# Substitutions in a minibinder against a Neisseria lysozyme inhibitor

The target is a lysozyme inhibitor from Neisseria.

Target sequence: MRKSKVITIAATFWVLVTGFASAKEIYPFDLVKKQPYKAIWGQEVWREVRDKNDDWLKGAGGVATPLEPVIIGSQKYQRATVCEPHNCSDNIIYFLINSRKLVGIQFKHNDNGYLNVIRYGSRSRIEENYLINWYKRDQQKLEAMLEKP

Starting binder sequence: MKREKKTVEITRKDGIIIVLFMTVDTSDSGRQTVASLRVNTISPDGKVKPADPDFTKQLLKFLRENQTILIAVLNR

Predicted starting complex, target first:
Amino acid sequence: MRKSKVITIAATFWVLVTGFASAKEIYPFDLVKKQPYKAIWGQEVWREVRDKNDDWLKGAGGVATPLEPVIIGSQKYQRATVCEPHNCSDNIIYFLINSRKLVGIQFKHNDNGYLNVIRYGSRSRIEENYLINWYKRDQQKLEAMLEKP
Amino acid sequence: MKREKKTVEITRKDGIIIVLFMTVDTSDSGRQTVASLRVNTISPDGKVKPADPDFTKQLLKFLRENQTILIAVLNR
């Protein structure tokens, strides 16, 4: 005579250790308030801004995604985007930042619809290709998704 | 946690307008996610139709999985 035991208890009650308190997402504007990131963003992005309408780039102050760690080649970065408020589909910077450098590419459609590509920070083929491919994939994904109805 | 209703229109290259009726949750940290989604399409001649339910489900999953795209959609 065999019964399913309720051994399942499994209980697990895995202890909710409050030291696991939710990892707080960190945004570009939080990061660049502190050195060395303040200096990196100020010198590599803000100082290089030439369009008066791109003042939202000051202090990474536009609409941002949270920072996400990524490894490119052998280097560790945080990746994120910041975009112009109310114009995020047409004016956005994709970037990689760590304690030593930034690689950033701003993708900006002008009034005639042409894409202007503005580079910031270190010149790095691998990191720049990563950012370009990330941007292209985001554009392709949305368009492909919307073609389905 | 804050919950808001958002309506967004996206025009396809062929002139069809995709209308998203979203409920968006914003956490205390500022992260946004889509809690619910309804979708209509508007053809170039103005006819309004609800989108296919399977498309709506796939689009909801897509927006939940693609934060940069969600932000661009919400802040057009």
């Amino acid at each position: 005579m065999r019964k399913s035991k309720v051994i399942t208890i499994a209980a697990t009650f895995w202890v909710l250790v409050t030291g696991f308190a939710s990892a707080k997402e960190i945004y570009p504007f939080d990061l660049v308030k502190k050195q060395p990131y303040k200096a990196i963003w100020g010198q590599e992005v803000w100082r290089e801004v030439r369009d008066k309408n791109d003042d939202w780039l000051k202090g990474a102050g536009g609409v941002a995604t949270p920072l996400e760690p990524v490894i490119i080649g052998s280097q560790k970065y945080q990746r994120a985007t910041v975009c112009e408020p109310h114009n995020c589909s047409d004016n956005i910077i994709y970037f990689l930042i760590n304690s030593r450098k930034l690689v950033g590419i701003q993708f900006k459609h002008n009034d005639n619809g042409y894409l202007n590509v503005i580079r910031y920070g270190s010149r790095s083929r691998i990191e720049e290709n990563y950012l370009i491919n990330w941007y292209k994939r985001d554009q392709q994904k949305l368009e492909a998704m919307l073609e389905k109805p | 946690m804050k919950r808001e209703k958002k309506t967004v229109e996206i025009t396809r290259k062929d002139g069809i307008i995709i209308v998203l009726f979203m409920t968006v949750d914003t956490s205390d940290s500022g992260r946004q996610t889509v809690a619910s989604l309804r979708v209509n399409t508007i053809s170039p001649d103005g006819k309004v139709k609800p989108a296919d339910p399977d498309f709506t489900k796939q689009l909801l999953k897509f927006l939940r999985e693609n934060q940069t795209i969600l932000i661009a959609v919400l802040n057009r």

All structures and binding effects described here come from computational predictions of the complex rather than from measurements.

## 1. Ile10Gly

The prediction is that Ile10Gly greatly weakens binding. Ile10, in the binder's first strand, rests against the target's Leu146, whereas the glycine mutant cannot be placed reliably on the target. Glycine removes a hydrophobic side chain and favors strands poorly, so the cost could lie in the contact, the fold or both. The starting design remains the running best.

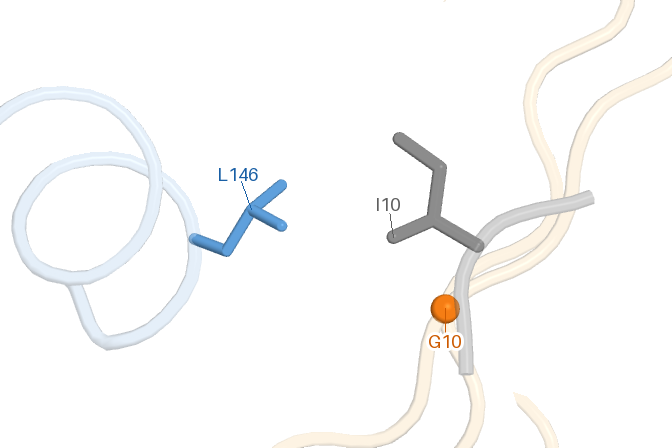
Ile10Gly beside target Leu146, with the old side chain in gray, the new residue in orange and the target in blue. Only one of the repeated predictions is pictured each time, with dashes for its possible hydrogen bonds; the description keeps to bonds found in a majority of the models.

## 2. Lys13Arg

The Lys13Arg mutant shows essentially unchanged predicted binding. Lys13, in a binder loop, lies against the target's Glu143 and forms a salt bridge with it. Arginine keeps the bridge but loses the packing, which suggests that either positive side chain will serve. Lysine stays.

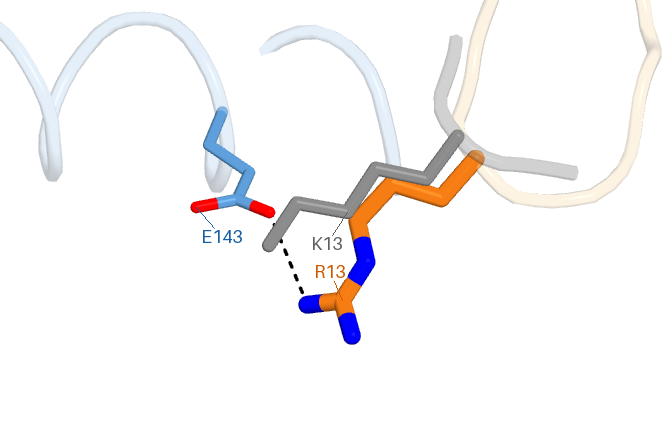
Lys13Arg beside target Glu143.

## 3. Phe55Trp and Ala72Ser

Together, Phe55Trp and Ala72Ser are predicted to leave the binder holding the target more tightly. Phe55, in the binder's first helix, contacts the target's Met145, Leu146, Lys148 and Pro149. Tryptophan keeps all four and, having a ring NH that phenylalanine lacks, adds a hydrogen bond to the Met145 backbone.

In the binder's second helix, Ala72 sits against the target's Cys88, while serine only grazes Cys88 and Ser89. The new hydrogen bond is a plausible source of the gain, but this mutant cannot separate the two substitutions. Both enter the running best.

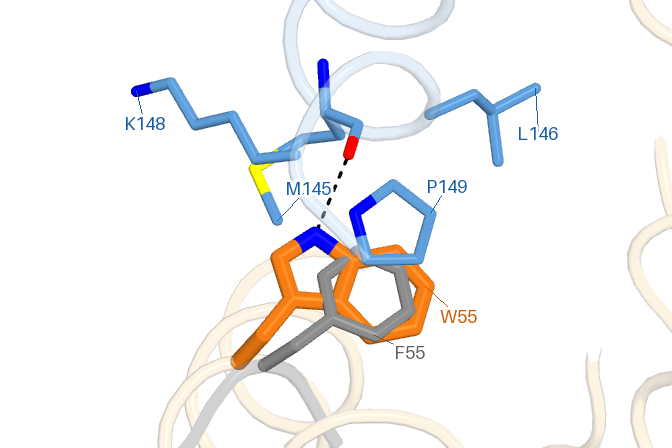
Phe55Trp among target Met145, Leu146, Lys148 and Pro149.

## 4. Ile18Trp

For the Ile18Trp mutant, predicted affinity falls far below that of the running best. Position 18, in the binder's second strand, touches the target's Leu146 with either side chain, so the contacts do not explain the drop. The double ring may simply be too bulky for this spot. Isoleucine is retained.

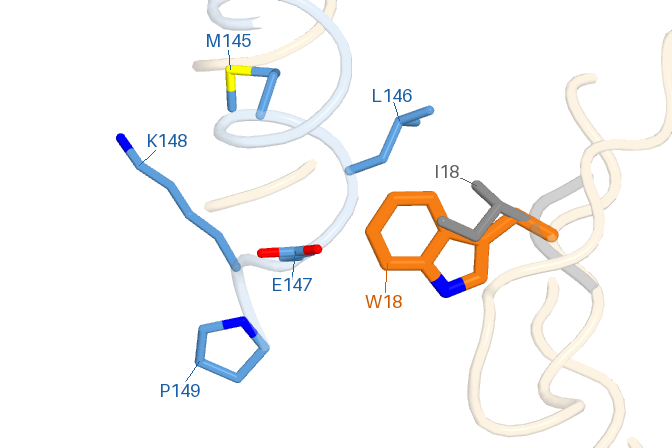
Ile18Trp near the target stretch from Met145 to Pro149.

## 5. Gln58Ile

Gln58Ile is expected to leave binding much as it is. In the running best, Gln58 of the first helix only brushes the target's Met145. Isoleucine makes fuller contact with it, a reasonable pairing of two hydrophobic side chains, but apparently one that adds little. The substitution is set aside.

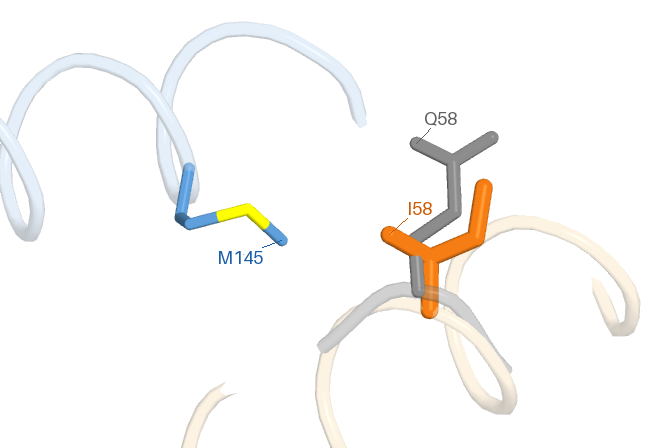
Gln58Ile beside target Met145.

## 6. Trp55Gln

The Trp55Gln mutant shows reduced binding in the model. Glutamine keeps the contact with the target's Lys148 but gives up Met145, Leu146 and Pro149, along with the backbone hydrogen bond. Elsewhere, binder Arg12 gains packing and a hydrogen bond with target Glu147, and binder Ala51 reaches target Pro149, without making up the difference. A broad aromatic face seems to cover this stretch better than a slender polar chain, and Trp55 stays.

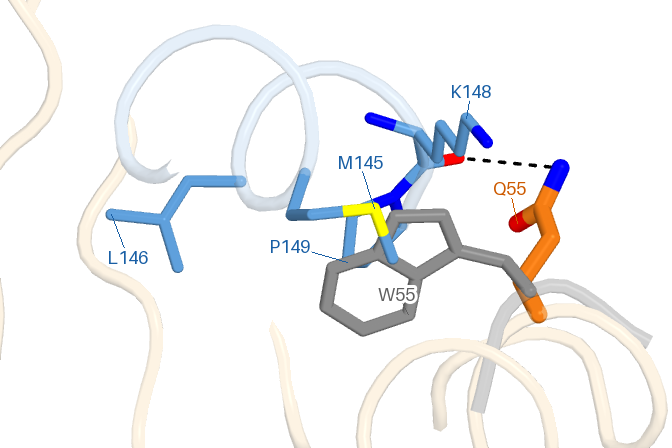
Trp55Gln among target Met145, Leu146, Lys148 and Pro149.

## 7. Arg76Thr

As modelled, Arg76Thr leaves the binder holding on about as tightly. This last residue of the binder only skims the target's His86, Asn87 and Ser89 in either form, which may be why the lost charge matters little. Binder Gln67 and Ile71 pick up target Thr65, while binder Val73 loses target Leu142. The running best keeps arginine.

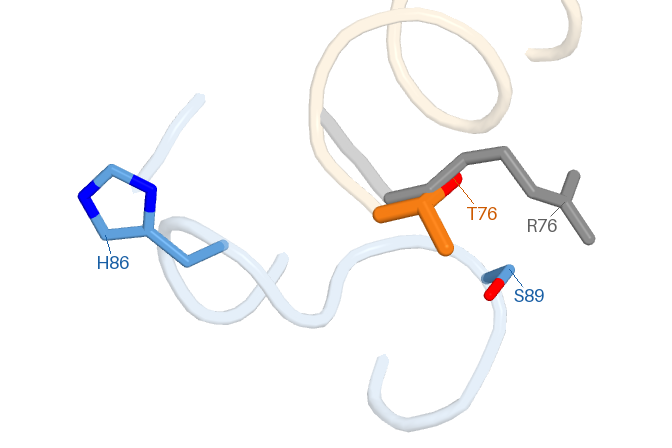
Arg76Thr near target His86 and Ser89.

## 8. Asn75Gln

For the Asn75Gln mutant, computed affinity rises relative to the running best. Asn75, in the binder's second helix, lies against the target's Val63 and Cys88, and its backbone forms hydrogen bonds with the backbone of target Asn87 and Cys88. Glutamine preserves all of this and adds a hydrogen bond to the backbone of target His86, probably because its extra methylene lengthens its reach. Binder Arg12 also gains contact with target Glu147. Gln75 is carried forward.

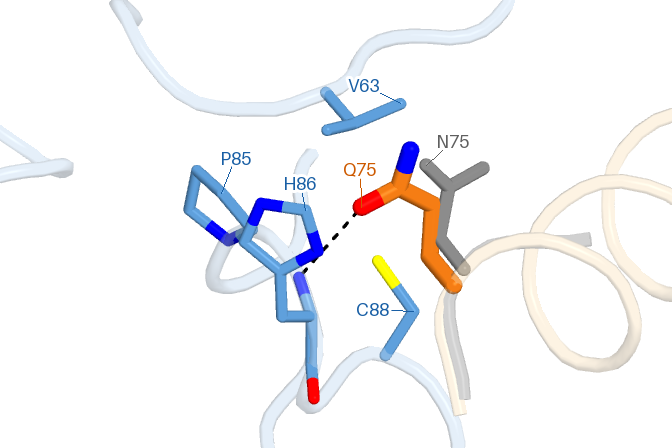
Asn75Gln among target Val63, Pro85, His86 and Cys88.

## 9. Gln75His

The expectation is that Gln75His strengthens binding. Histidine keeps the packing against the target's Val63 and Cys88 and the backbone bonds to Asn87 and Cys88, but drops the hydrogen bond to His86. That bond is evidently dispensable. A flat, less flexible ring may fit this surface better than an amide, although no new contact accounts for the gain. His75 joins the running best.

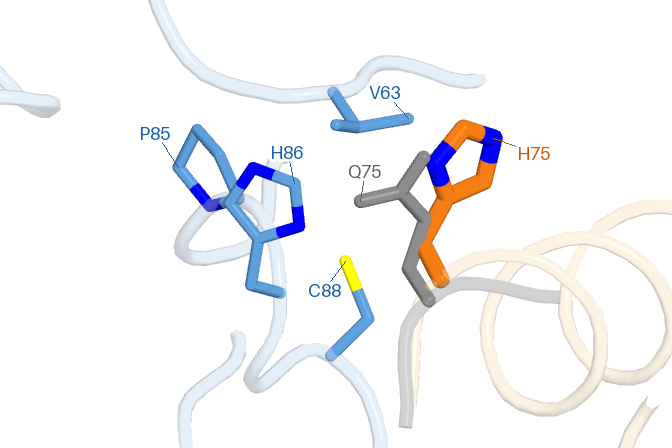
Gln75His among target Val63, Pro85, His86 and Cys88.

## 10. Thr68Ser

The Thr68Ser mutant shows about the same predicted binding. Thr68, in the binder's second helix, nestles against the target's Thr81 and Tyr94. Serine, one methyl group smaller, loses that packing and instead forms a hydrogen bond with target Asp138, while binder Ile71 gains target Thr65. The gains and losses appear to cancel, and threonine stays.

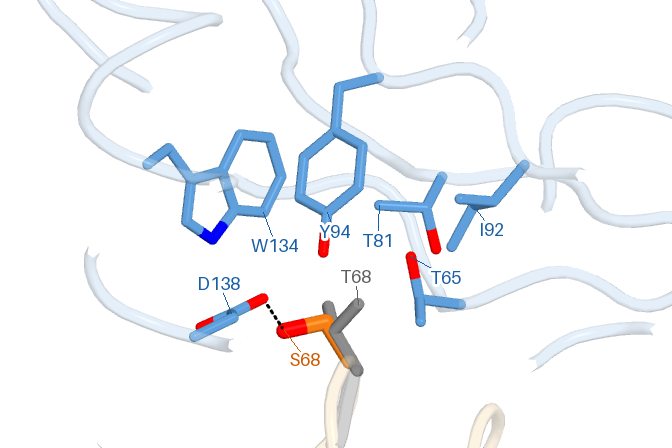
Thr68Ser among target Thr65, Thr81, Ile92, Tyr94, Trp134 and Asp138.

## 11. Ile18Phe and Thr68Ser

Ile18Phe with Thr68Ser is predicted to leave binding about as tight as before. Binder Ser68 again trades its packing for a bond to target Asp138, and binder Ile71 again reaches target Thr65. On the binder's second strand, Phe18 keeps target Leu146 and adds Pro149.

Since Thr68Ser alone is neutral, Ile18Phe is probably near neutral too. Position 18 thus seems to accept a single aromatic ring, though not the larger one of tryptophan. Neither substitution is kept.

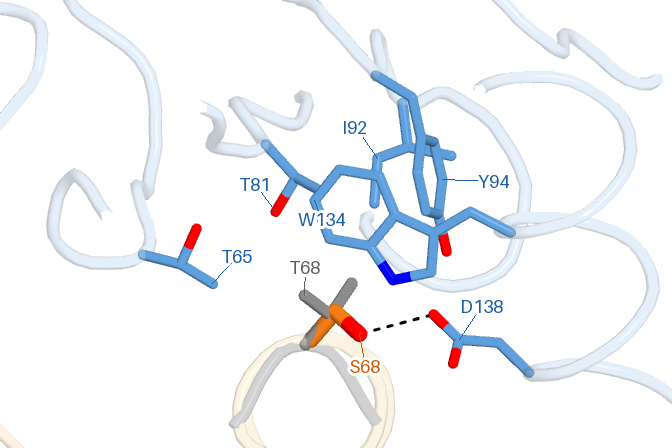
Thr68Ser in the double mutant, with target Thr65, Thr81, Ile92, Tyr94, Trp134 and Asp138.

## 12. Phe62Leu

For the Phe62Leu mutant, modelled affinity rises above that of the running best. Phe62, in the binder's first helix, meets Lys141, Leu142 and Met145 on a target helix. Leucine retains only Lys141 and Met145, but other contacts shift as well. Binder Ile18 gains target Pro149, binder Gln58 gains target Met145, and binder Asn66 forms a hydrogen bond with target Asp138, while binder Trp55 loses target Leu146.

One reading is that a smaller hydrophobic side chain lets the two surfaces settle together more comfortably, so the benefit appears at other positions. Leu62 is carried forward.

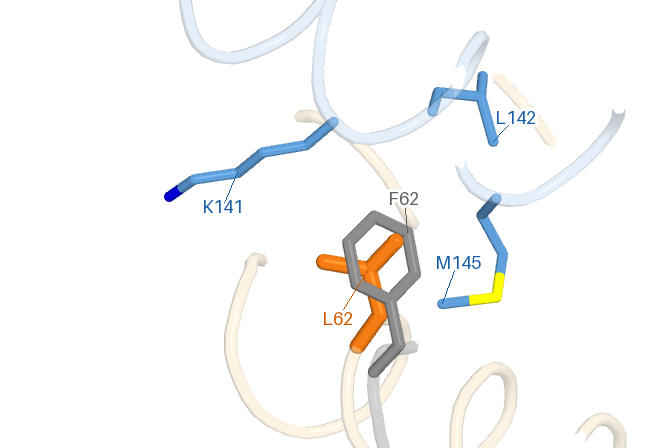
Phe62Leu facing target Lys141, Leu142 and Met145.

## 13. Gln58Arg

The prediction is that Gln58Arg makes little difference to binding. Both side chains lean on the target's Met145, and the added charge forms no salt bridge. With glutamine, isoleucine and arginine all faring similarly, binder position 58 looks tolerant of quite different chemistry. Glutamine stays.

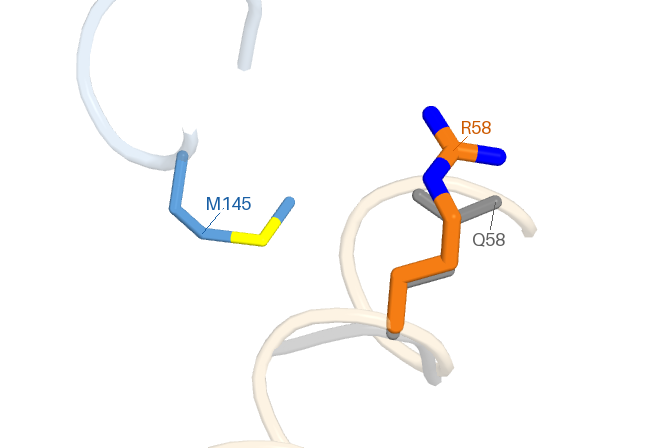
Gln58Arg beside target Met145.

## 14. Arg12Lys and Arg31Lys

The mutant carrying Arg12Lys and Arg31Lys shows no clear change in computed binding. In the binder's first strand, Lys12 reproduces arginine's hydrogen bonds to the backbone of target Leu146 and Glu147, as well as its packing against Glu147. In the third strand, Lys31 keeps the packing and salt bridge with target Glu25 and the backbone hydrogen bond to target Tyr27. Either long, positive side chain appears adequate at both sites, and the arginines remain.

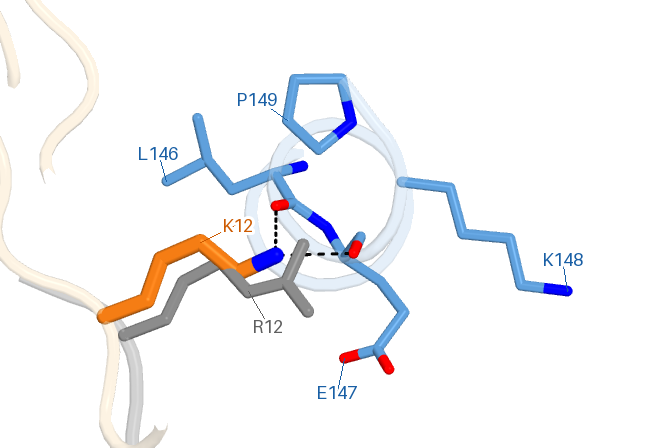
Arg12Lys near target Leu146, Glu147, Lys148 and Pro149.

## 15. His75Ile

For the His75Ile mutant, predicted affinity falls steeply. Isoleucine stays on the target's Cys88 but leaves Val63 for Pro85 and His86, and the backbone bond to Asn87 disappears. Nearby, binder Ile71 loses target Ala64 and Thr65, and binder Arg76 loses target Ser89.

Unlike asparagine, glutamine and histidine, isoleucine is nonpolar and branches right next to the backbone. That shape may unseat the end of the binder's helix from the target loop. His75 is retained.

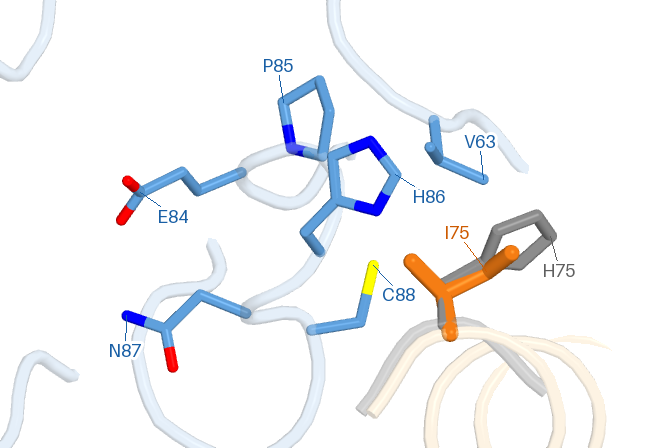
His75Ile with target Val63 and the loop from Glu84 to Cys88.

## 16. Ser72Leu

Ser72Leu is expected to leave binding roughly level. Binder Ser72 makes only glancing contact with the target's Cys88, Ser89 and Leu142. Leucine also approaches target Ile92, Tyr94 and Gln139 but sits firmly against none of them. The backbone of binder Arg76 gains hydrogen bonds to target Cys88 and Ser89, while binder Leu62 loses target Lys141 and binder Ile71 loses target Ala64. These shifts may offset one another, and serine stays.

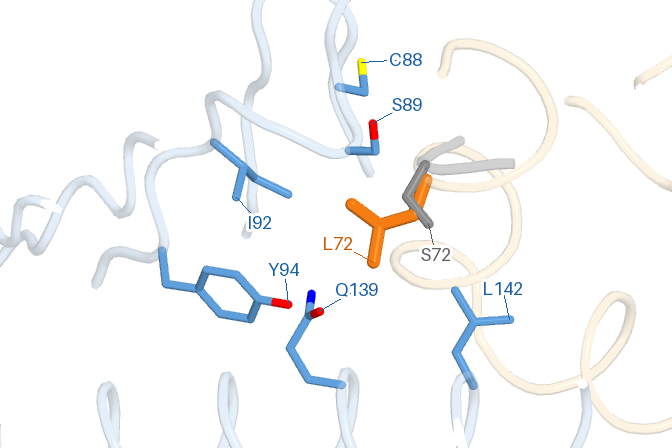
Ser72Leu among target Cys88, Ser89, Ile92, Tyr94, Gln139 and Leu142.

## What the predictions favor

The best design overall is mutant 12, which carries Phe55Trp, Phe62Leu, Ala72Ser and Asn75His. It is predicted to bind far better than the starting design, and its interface is modelled with confidence.

Final binder sequence: MKREKKTVEITRKDGIIIVLFMTVDTSDSGRQTVASLRVNTISPDGKVKPADPDWTKQLLKLLRENQTILISVLHR

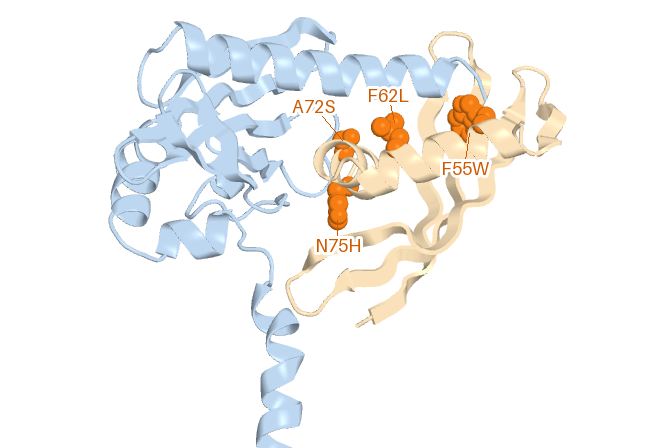
The whole final complex, with the target in pale blue, the binder in pale orange and the side chains that differ from the start as orange spheres.

The predictions favor hydrophobic cover over the target's Met145, Leu146 and Pro149, supplied by binder Ile10, Ile18, Trp55, Leu59 and Leu62. Size needs matching to each site: a large aromatic suits position 55, leucine does better than phenylalanine at 62, and isoleucine serves at 10 and 18.

They also favor seating the binder's second helix against the target's Val63 and the loop around Cys88, with binder Ile71 providing packing and position 75 making backbone hydrogen bonds. Histidine does best of the residues tried at 75, followed by glutamine. Arginine and lysine both maintain the polar contacts at binder positions 12, 13 and 31, while 58, 68, 72 and 76 tolerate the alternatives tried.

The choices the predictions warn against are glycine at binder position 10, tryptophan at 18, isoleucine at 75 and, less severely, glutamine at 55.